Sequence changes in a nanobody directed at a YtkA-like domain

The target was a YtkA-like domain-containing protein from Pseudomonadota, possibly a single domain of it. The site lay across a face of β-strands and their adjoining loops, where a largely nonpolar patch was bordered by charged and polar side chains.

Target sequence: MLVTSGKARLFALVALAILSSAPHARANINDYEFRLVEAQFKTGRAIVSVSLVHKPDDKPAPNSVIFAMRLDMAPDGMETMTSMIEPAPSPDPGVYRFKVDLTDAGTWRISLAAKVQGESGTLQSRLILKVAP

Starting binder, a 119-residue nanobody (VHH): QVQLVESGGGLVQPGGSLRLSCAASGRNFSSYSSNWVRQPPGKGLEWVSGISGDGSSTTYADSVEGRFTIIRDNDKKMVYLQMTSLKTEDTAVYYCARTDLGPDFPTYEGQGTQVTVSS

The predicted pose of the binder on its target:
Amino acid sequence: MLVTSGKARLFALVALAILSSAPHARANINDYEFRLVEAQFKTGRAIVSVSLVHKPDDKPAPNSVIFAMRLDMAPDGMETMTSMIEPAPSPDPGVYRFKVDLTDAGTWRISLAAKVQGESGTLQSRLILKVAP
Amino acid sequence: QVQLVESGGGLVQPGGSLRLSCAASGRNFSSYSSNWVRQPPGKGLEWVSGISGDGSSTTYADSVEGRFTIIRDNDKKMVYLQMTSLKTEDTAVYYCARTDLGPDFPTYEGQGTQVTVSS
């Protein structure tokens, strides 16, 4: 009953058409990216950690909300092959963790959508996991 | 192009009720999961509630469970947040966001609606 893929944490912001070219005066969602802490896994249940980074100064971006996530095998051409992914507690600011079930060896993709603290717009990201038997 | 518009915010006294609406324009919204996120003044973003595309699964942050209800009406392309027993801590800008959880994973968000709980 209670386990759902829809356990997304969500978020939206006023989408102002205020895009400036000044680096710090203009917020830009494209200055952020998720990075895998570890990209190689074995089949089975695992914890995946990602960090959210502000690229221009390489600083972590804590206090953001990941509101949607999907785990599939699209990189191996099996885009409808999905598995469980749900948020897990993280002790580290700017690091976000997910419980996953990697049911098959191969190449998996995590898709994330997030609202970033202090930014308008939604950050979308796709991260590649390599899964060994 | 998909647009989301939040409405229904306003000023309400503690213990009061409000219903927020999230209207979507464009096509094919019955497959989208939907969520509410809020930002209290001077504080970080907080996830509030989510609902699956078919409405079969709902989730709530601990701070609102039992007081808020997320509802969707796919025929009208609407998602609602029914809020009751409001507290001053619920004061925030409330945003809705939608994501199709299919492989293309498109995501949409609105501009927010202000809720102020104050005597």

All structures were computed models of the complex, and all binding outcomes were predictions drawn from them rather than measurements. Residues were numbered sequentially along each chain, not by an antibody scheme. Each variant was made from and compared with the best design so far, called the parent.

In the starting model, binder residues from Ala97 to Glu109, in and around the CDR3 loop, lay across the target's strands. In the binder's framework, Val37 rested on target Val65, and Leu45 met target Lys115, Val116 and Gln117.

The first variant carried p.Asn35Thr, p.Thr59Tyr and p.Phe105Tyr, and its predicted affinity worsened greatly. In the parent, Phe105 lay against target Ala68, Met69, Arg70, Ser111, Leu112 and Ala113. Binder Asn35 only grazed target Phe67, and binder Thr59 made no lasting contact. The variant could not be placed reliably on the target. The added hydroxyl at 105 may have lacked room or a partner, but its effect was not isolated.

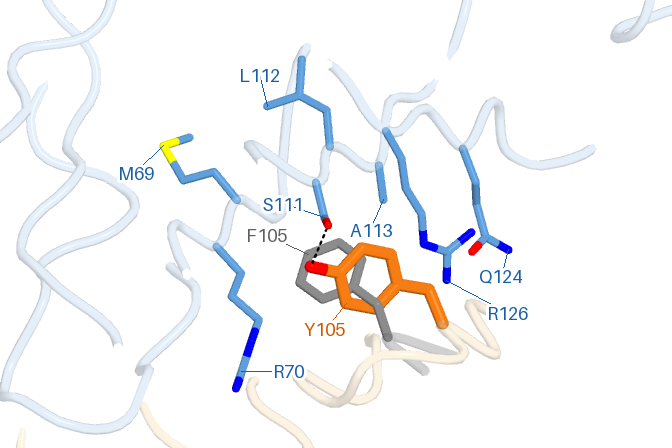
The p.Phe105Tyr change, with the old side chain in gray, the new in orange, and target residues including Met69, Arg70 and Ser111 in blue. Dashes in these pictures mark polar contacts in a single prediction; only those that persist from model to model count as bonds in the text.

The changes p.Ser34Thr, p.Gly102Leu and p.Phe105Arg made the binder's modeled hold much looser. Binder Ser34 had made no stable contact, and Gly102 had just brushed target Arg70. No dependable complex emerged. Arginine at 105 would have put a positive charge on a largely nonpolar patch beside target Arg70, a plausible source of the loss.

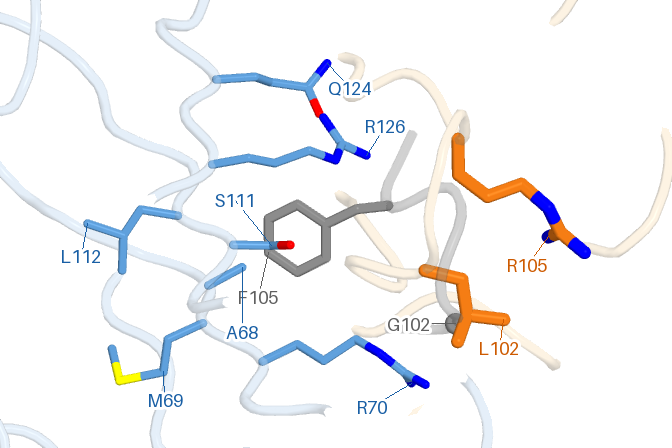
The p.Phe105Arg and p.Gly102Leu changes, overlaid on the parent's pose near target Ala68, Met69 and Arg70.

With p.Gly102Trp, p.Pro103Glu and p.Phe105Glu, the binder was expected to bind worse. The parent's Pro103 had rested against target Arg70 and Glu79, with its backbone hydrogen-bonded to target Arg109. The variant's position was uncertain, so there was no evidence that either glutamate paired with the nearby arginines to offset the two rings removed.

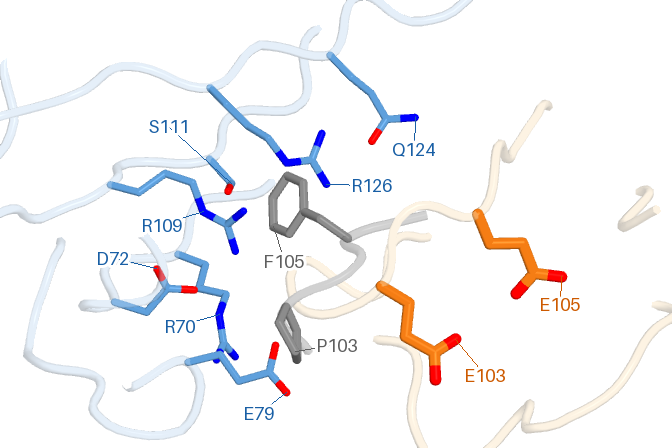
The p.Phe105Glu and p.Pro103Glu changes, overlaid on the parent's pose near target Arg70, Glu79 and Arg109.

The binder carrying p.Asn35Trp, p.Thr59Trp and p.Phe105Tyr fell far short of the parent in predicted binding. It had no well-defined placement. Tyrosine again altered the ring lying on the target's strands, while tryptophan at 35 may have been too bulky beside target Phe67. These possibilities could not be separated.

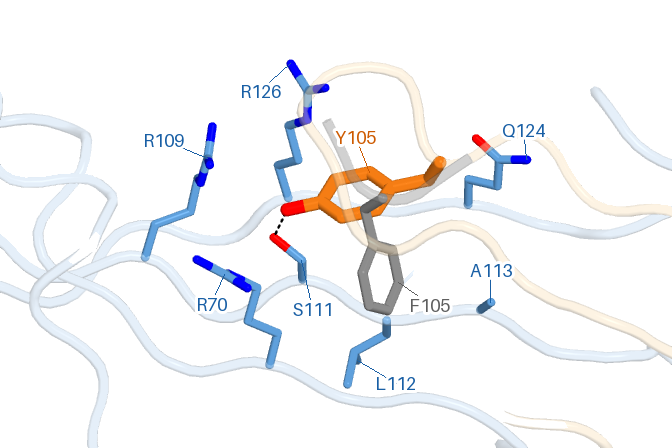
The p.Phe105Tyr change among target Arg70, Arg109, Ser111 and Ala113.

For p.Leu101Thr, p.Pro103Gln and p.Phe105Ile, computed affinity worsened sharply. Binder Leu101 had bonded to target Arg70 through its backbone, which threonine could in principle also do, but the model gave no trustworthy new contacts. Isoleucine kept position 105 nonpolar, although its branched shape may have fitted less well than a flat ring. The loss of proline packing at 103 could also have contributed.

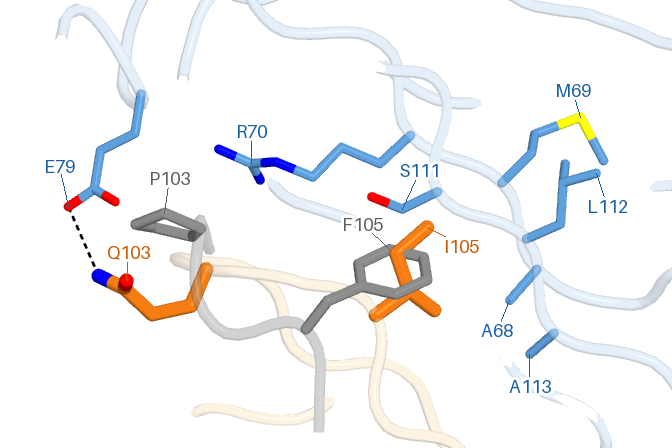
The p.Phe105Ile and p.Pro103Gln changes beside target Ala68, Arg70, Glu79 and Ala113.

The changes p.Phe105His and p.Thr107Leu left the predicted hold far looser. The parent's Thr107 had nestled against target Phe67, Ala113, Thr122 and Gln124, hydrogen-bonding to the last. Leucine lacked its hydroxyl, and histidine offered a smaller, more polar ring at 105. Either might have hurt, but the variant's binding geometry was unresolved.

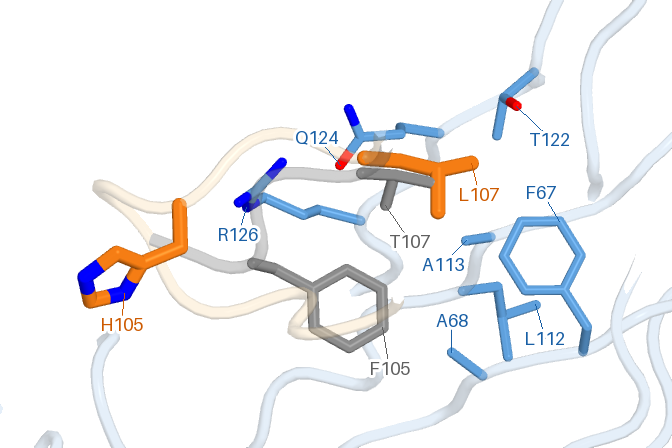
The p.Phe105His and p.Thr107Leu changes, overlaid on the parent's pose near target Phe67, Ala113, Thr122 and Gln124.

With p.Asn28Gly and p.Leu101His, the binder was predicted to bind better. Position 28 had no persistent contact before or after, and His101 kept the backbone hydrogen bond to target Arg70. The contacts at these positions therefore did not explain the gain. Both changes were carried forward in the new parent.

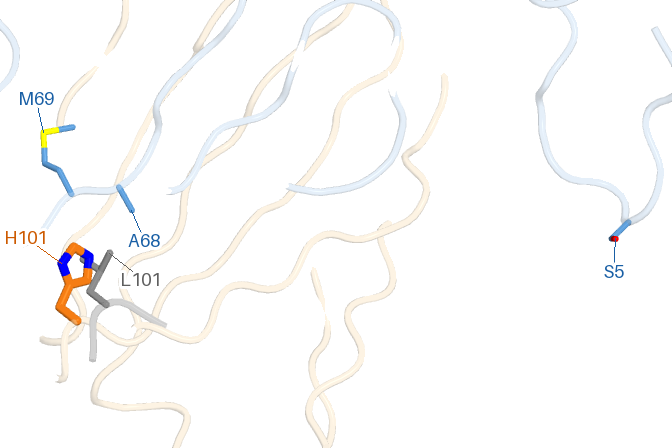
The p.Leu101His change near target Ser5, Ala68 and Met69.

The variant carrying p.Asn35Met, p.Pro103Glu and p.Thr107Tyr greatly underperformed this parent in modeled binding. In the parent, Asn35 now lay against target Phe67 and hydrogen-bonded to its backbone, a bond methionine could not reproduce. Tyrosine may have crowded the space that binder Thr107 had filled, and glutamate at 103 would have approached the like-charged target Glu79. No reliable complex was available to test these inferences.

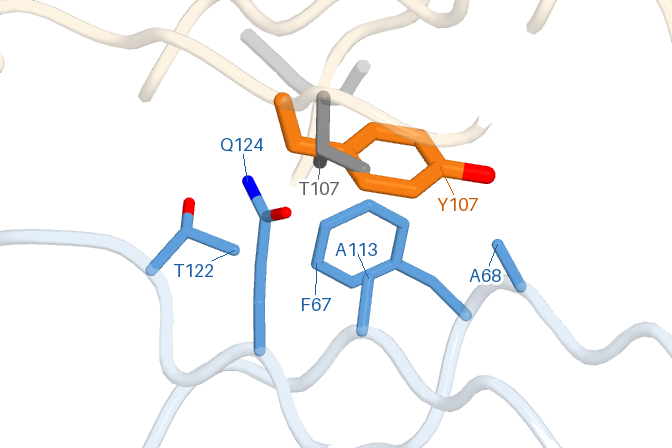
The p.Thr107Tyr change beside target Phe67, Ala113, Thr122 and Gln124.

After p.His101Thr, p.Gly102Asp and p.Phe105Gln, predicted affinity was much worse. The binder shifted on the target. Gln105 only skimmed target Gln124, where phenylalanine had covered the strand patch and made a backbone hydrogen bond to that residue. Thr101 lost the bond to target Arg70, and Asp102 had no stable contact. Binder Pro103 left target Glu79 and Arg109 and bonded to target Arg126, while binder Asp104 exchanged its backbone bond to Arg126 for a salt bridge. The new polar contacts apparently did not make up for what was lost.

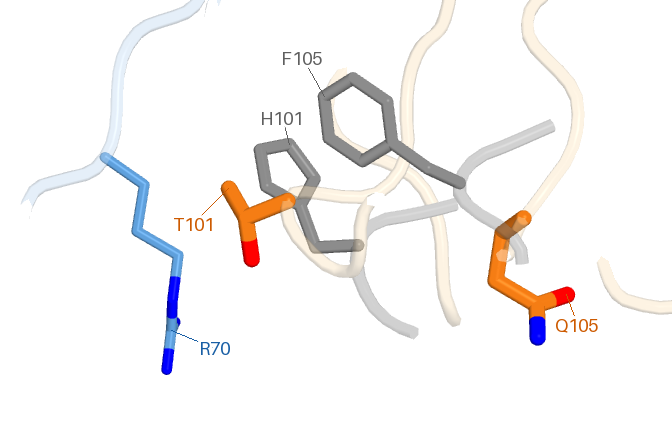
The p.Phe105Gln and p.His101Thr changes with target Arg70, the parent overlaid on the variant's pose.

The changes p.His101Leu, p.Asp104Gly and p.Thr107Ser greatly loosened the computed hold. In the parent, the backbones of His101 and Asp104 had bonded to target Arg70 and Arg126, respectively. The variant found no convincing placement. Glycine may have made the loop too flexible to present those bonds, and serine lacked a methyl group that may have helped Thr107 pack.

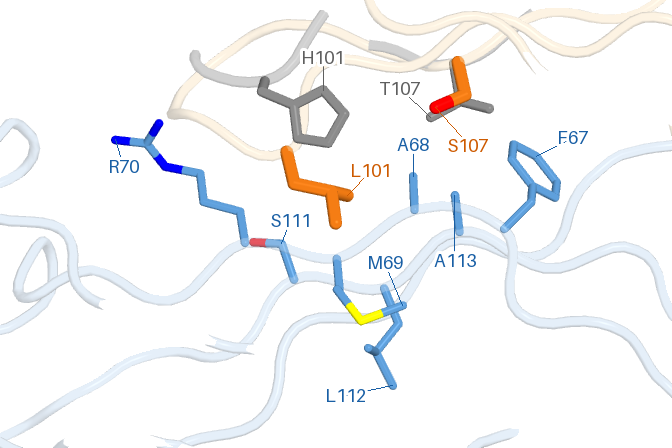
The p.His101Leu and p.Thr107Ser changes, overlaid on the parent's pose near target Phe67, Arg70 and Ala113.

When p.Asn35Val and p.His101Asp were made, the binder was expected to bind worse. Val35 still lay against target Phe67 but lost the hydrogen bond to its backbone, whereas Asp101 retained the bond to target Arg70. The missing bond at 35 was the simplest explanation, though an effect of the new charge at 101 was not excluded.

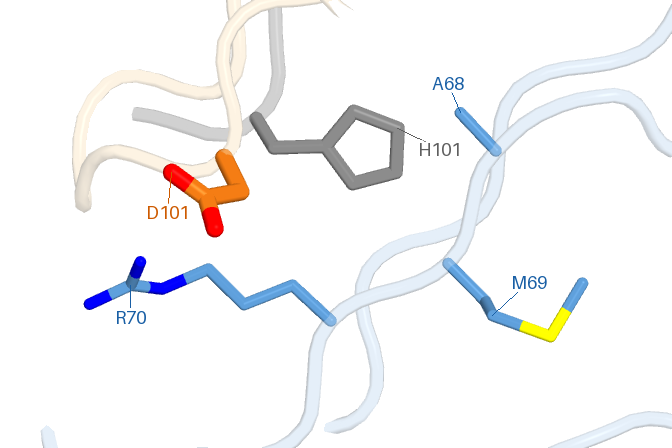
The p.His101Asp change beside target Ala68, Met69 and Arg70.

The binder bearing p.Asn35Leu, p.Gly102Tyr and p.Phe105Tyr trailed the parent by a wide margin in predicted binding. Its position on the target was indeterminate. Leucine removed the amide that had bonded to target Phe67, and the tyrosines added bulk near target Arg70 and a hydroxyl on the strand patch. Any of these could have contributed.

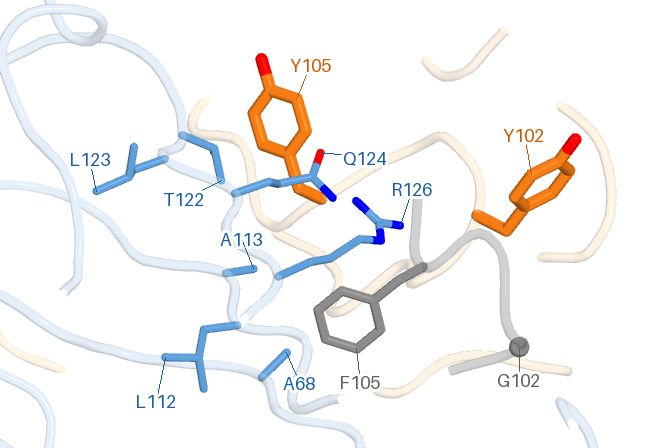
The p.Phe105Tyr and p.Gly102Tyr changes, overlaid on the parent's pose near target Ala113, Gln124 and Arg126.

For p.Thr99Ala, p.Gly102Ser and p.Phe105Tyr, modeled affinity dropped steeply. Binder Thr99 had rested on target Ala68, which the shorter alanine might have reached less well, but no credible complex was obtained. Every variant with Tyr105 had now fared far worse despite differing companion changes. This cast suspicion on the hydroxyl without isolating it.

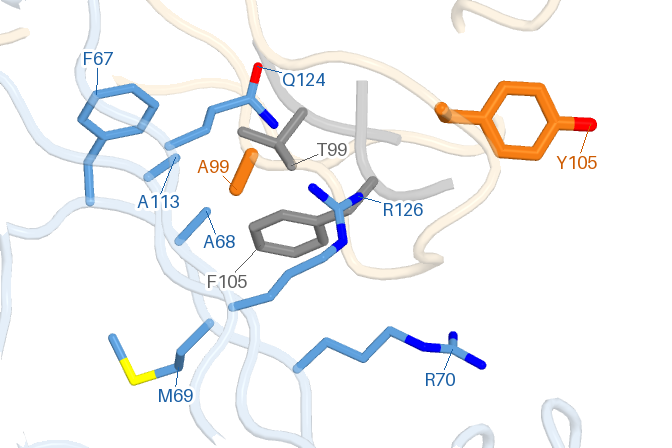
The p.Phe105Tyr and p.Thr99Ala changes, overlaid on the parent's pose near target Phe67, Ala68 and Met69.

The changes p.Asn35Lys, p.Pro103Glu and p.Asp104Met made the predicted hold much looser. The variant could not be positioned with confidence. Lysine would have brought a charge against target Phe67. Replacing Pro103 and Asp104 may also have reshaped the stretch of binder backbone that had bonded to target Arg109 and Arg126.

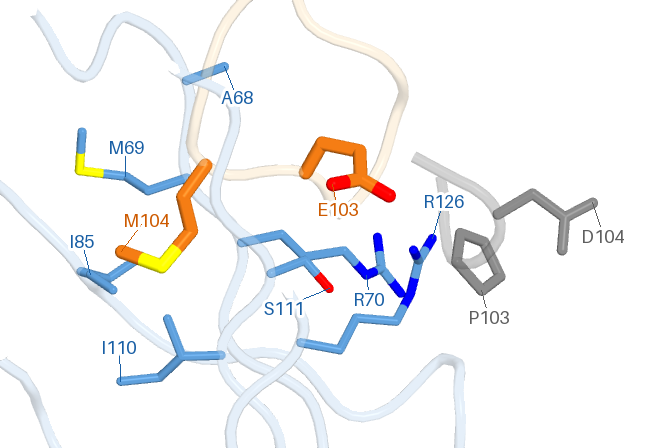
The p.Pro103Glu and p.Asp104Met changes, overlaid on the parent's pose near target Arg70, Ser111 and Arg126.

With p.Ser33Thr, p.His101Leu and p.Pro106Lys, the binder was predicted to bind far better. Position 33 made no lasting contact in either form, and the restored Leu101 kept the backbone bond to target Arg70. Binder Pro106 had grazed target Gln124, whereas Lys106 had no stable contact. Elsewhere, the backbone of binder Pro103 gained a hydrogen bond to target Arg126. Removing proline's constraint at 106 may have let the loop settle more favorably, but no single change could be credited. This variant became the parent.

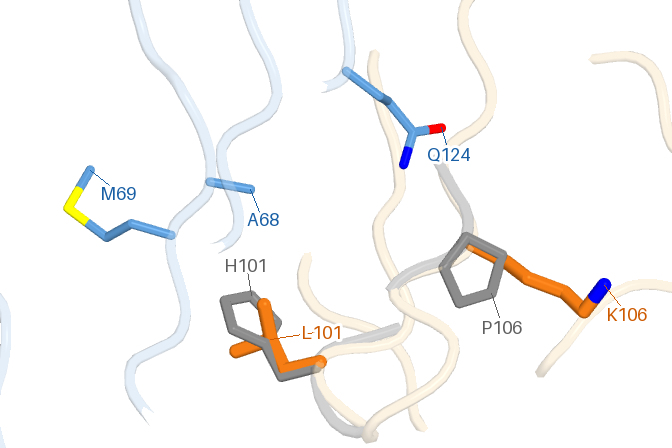
The p.His101Leu and p.Pro106Lys changes near target Ala68, Met69 and Gln124.

The variant carrying p.Asn35Leu and p.Asp104Glu fell well below that parent in computed binding, a large loss. Leu35 still touched target Phe67 but made no bond to its backbone, while Glu104 kept the backbone bond to target Arg126. The binder shifted, losing the packing of Val37 on target Val65 and the hydrogen bonds from Gln39 to target Gln117 and from Pro103 to target Arg126. Together with the Val35 result, this suggested that nonpolar contact at 35 was a poor substitute for asparagine's hydrogen bond.

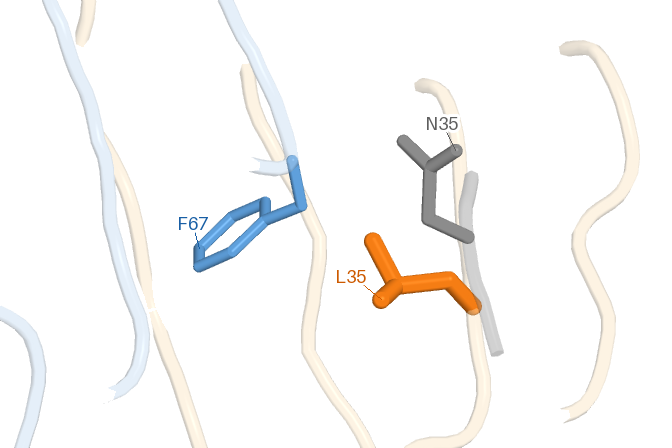
The p.Asn35Leu change beside target Phe67.

After p.Leu101Val and p.Gly102Tyr, predicted affinity worsened greatly. The parent's Leu101 had bonded to target Arg70 and Gly102 had lightly touched it, but the variant had no dependable placement. Glycine may have permitted a loop conformation unavailable to larger residues, although β-branching at 101 could also have disturbed the backbone.

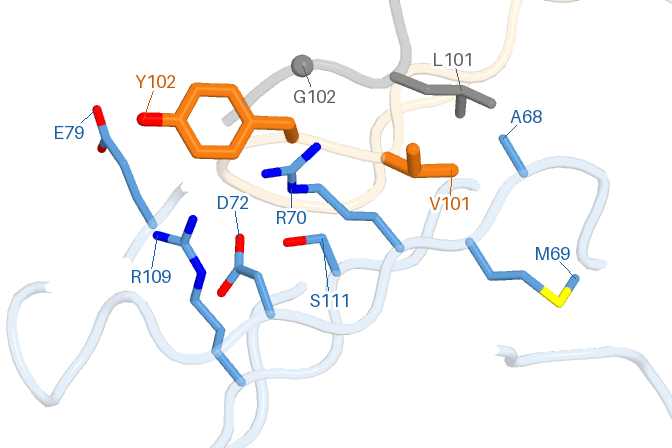
The p.Leu101Val and p.Gly102Tyr changes, overlaid on the parent's pose near target Arg70, Asp72, Glu79 and Arg109.

The best design overall carried p.Asn28Gly, p.Ser33Thr and p.Pro106Lys, with position 101 returned to its original leucine. It was predicted to bind far better than the starting nanobody, and its interface was modeled with confidence.

Final sequence: QVQLVESGGGLVQPGGSLRLSCAASGRGFSSYTSNWVRQPPGKGLEWVSGISGDGSSTTYADSVEGRFTIIRDNDKKMVYLQMTSLKTEDTAVYYCARTDLGPDFKTYEGQGTQVTVSS

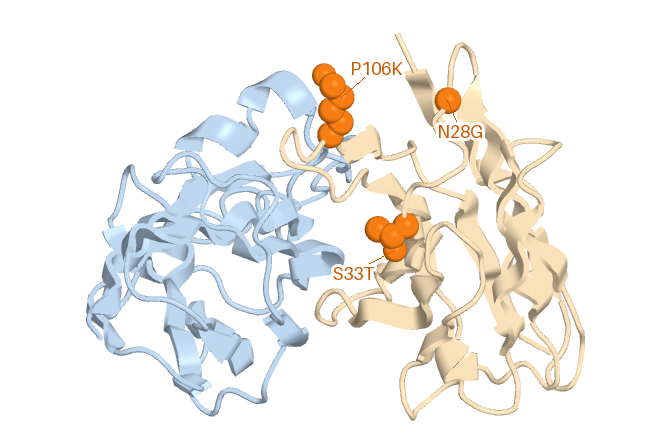
The final complex, with the target in pale blue, the binder in pale orange and side chains differing from the start as orange spheres.

Taken together, the predictions favored a binder that covered the target's nonpolar strand patch and hydrogen-bonded around it. At binder position 105 they favored phenylalanine, a flat, uncharged ring lying across target Ala68 to Arg70 and Ser111 to Ala113. Target Phe67 was surrounded by the binder's compact Val37, Ala97 and Thr107 and by Asn35, whose amide also reached its backbone. Binder Thr99 covered target Ala68. The binder's Leu101-Gly102-Pro103-Asp104 segment engaged target Arg70, Arg109 and Arg126 largely through its backbone, so loop shape appeared more useful there than added negative charge. At the edge, binder Gln39 and Leu45 met target Gln117, binder Tyr95 lay against target Lys115, and the acidic binder Glu109 formed a salt bridge with that lysine.

The predictions disfavored every variant that replaced binder Asn35, Gly102, Pro103, Asp104, Phe105 or Thr107, even conservatively, although these changes always came in combination with others. They favored preserving that core and varying positions with little or no direct contact, such as 28, 33 and 106.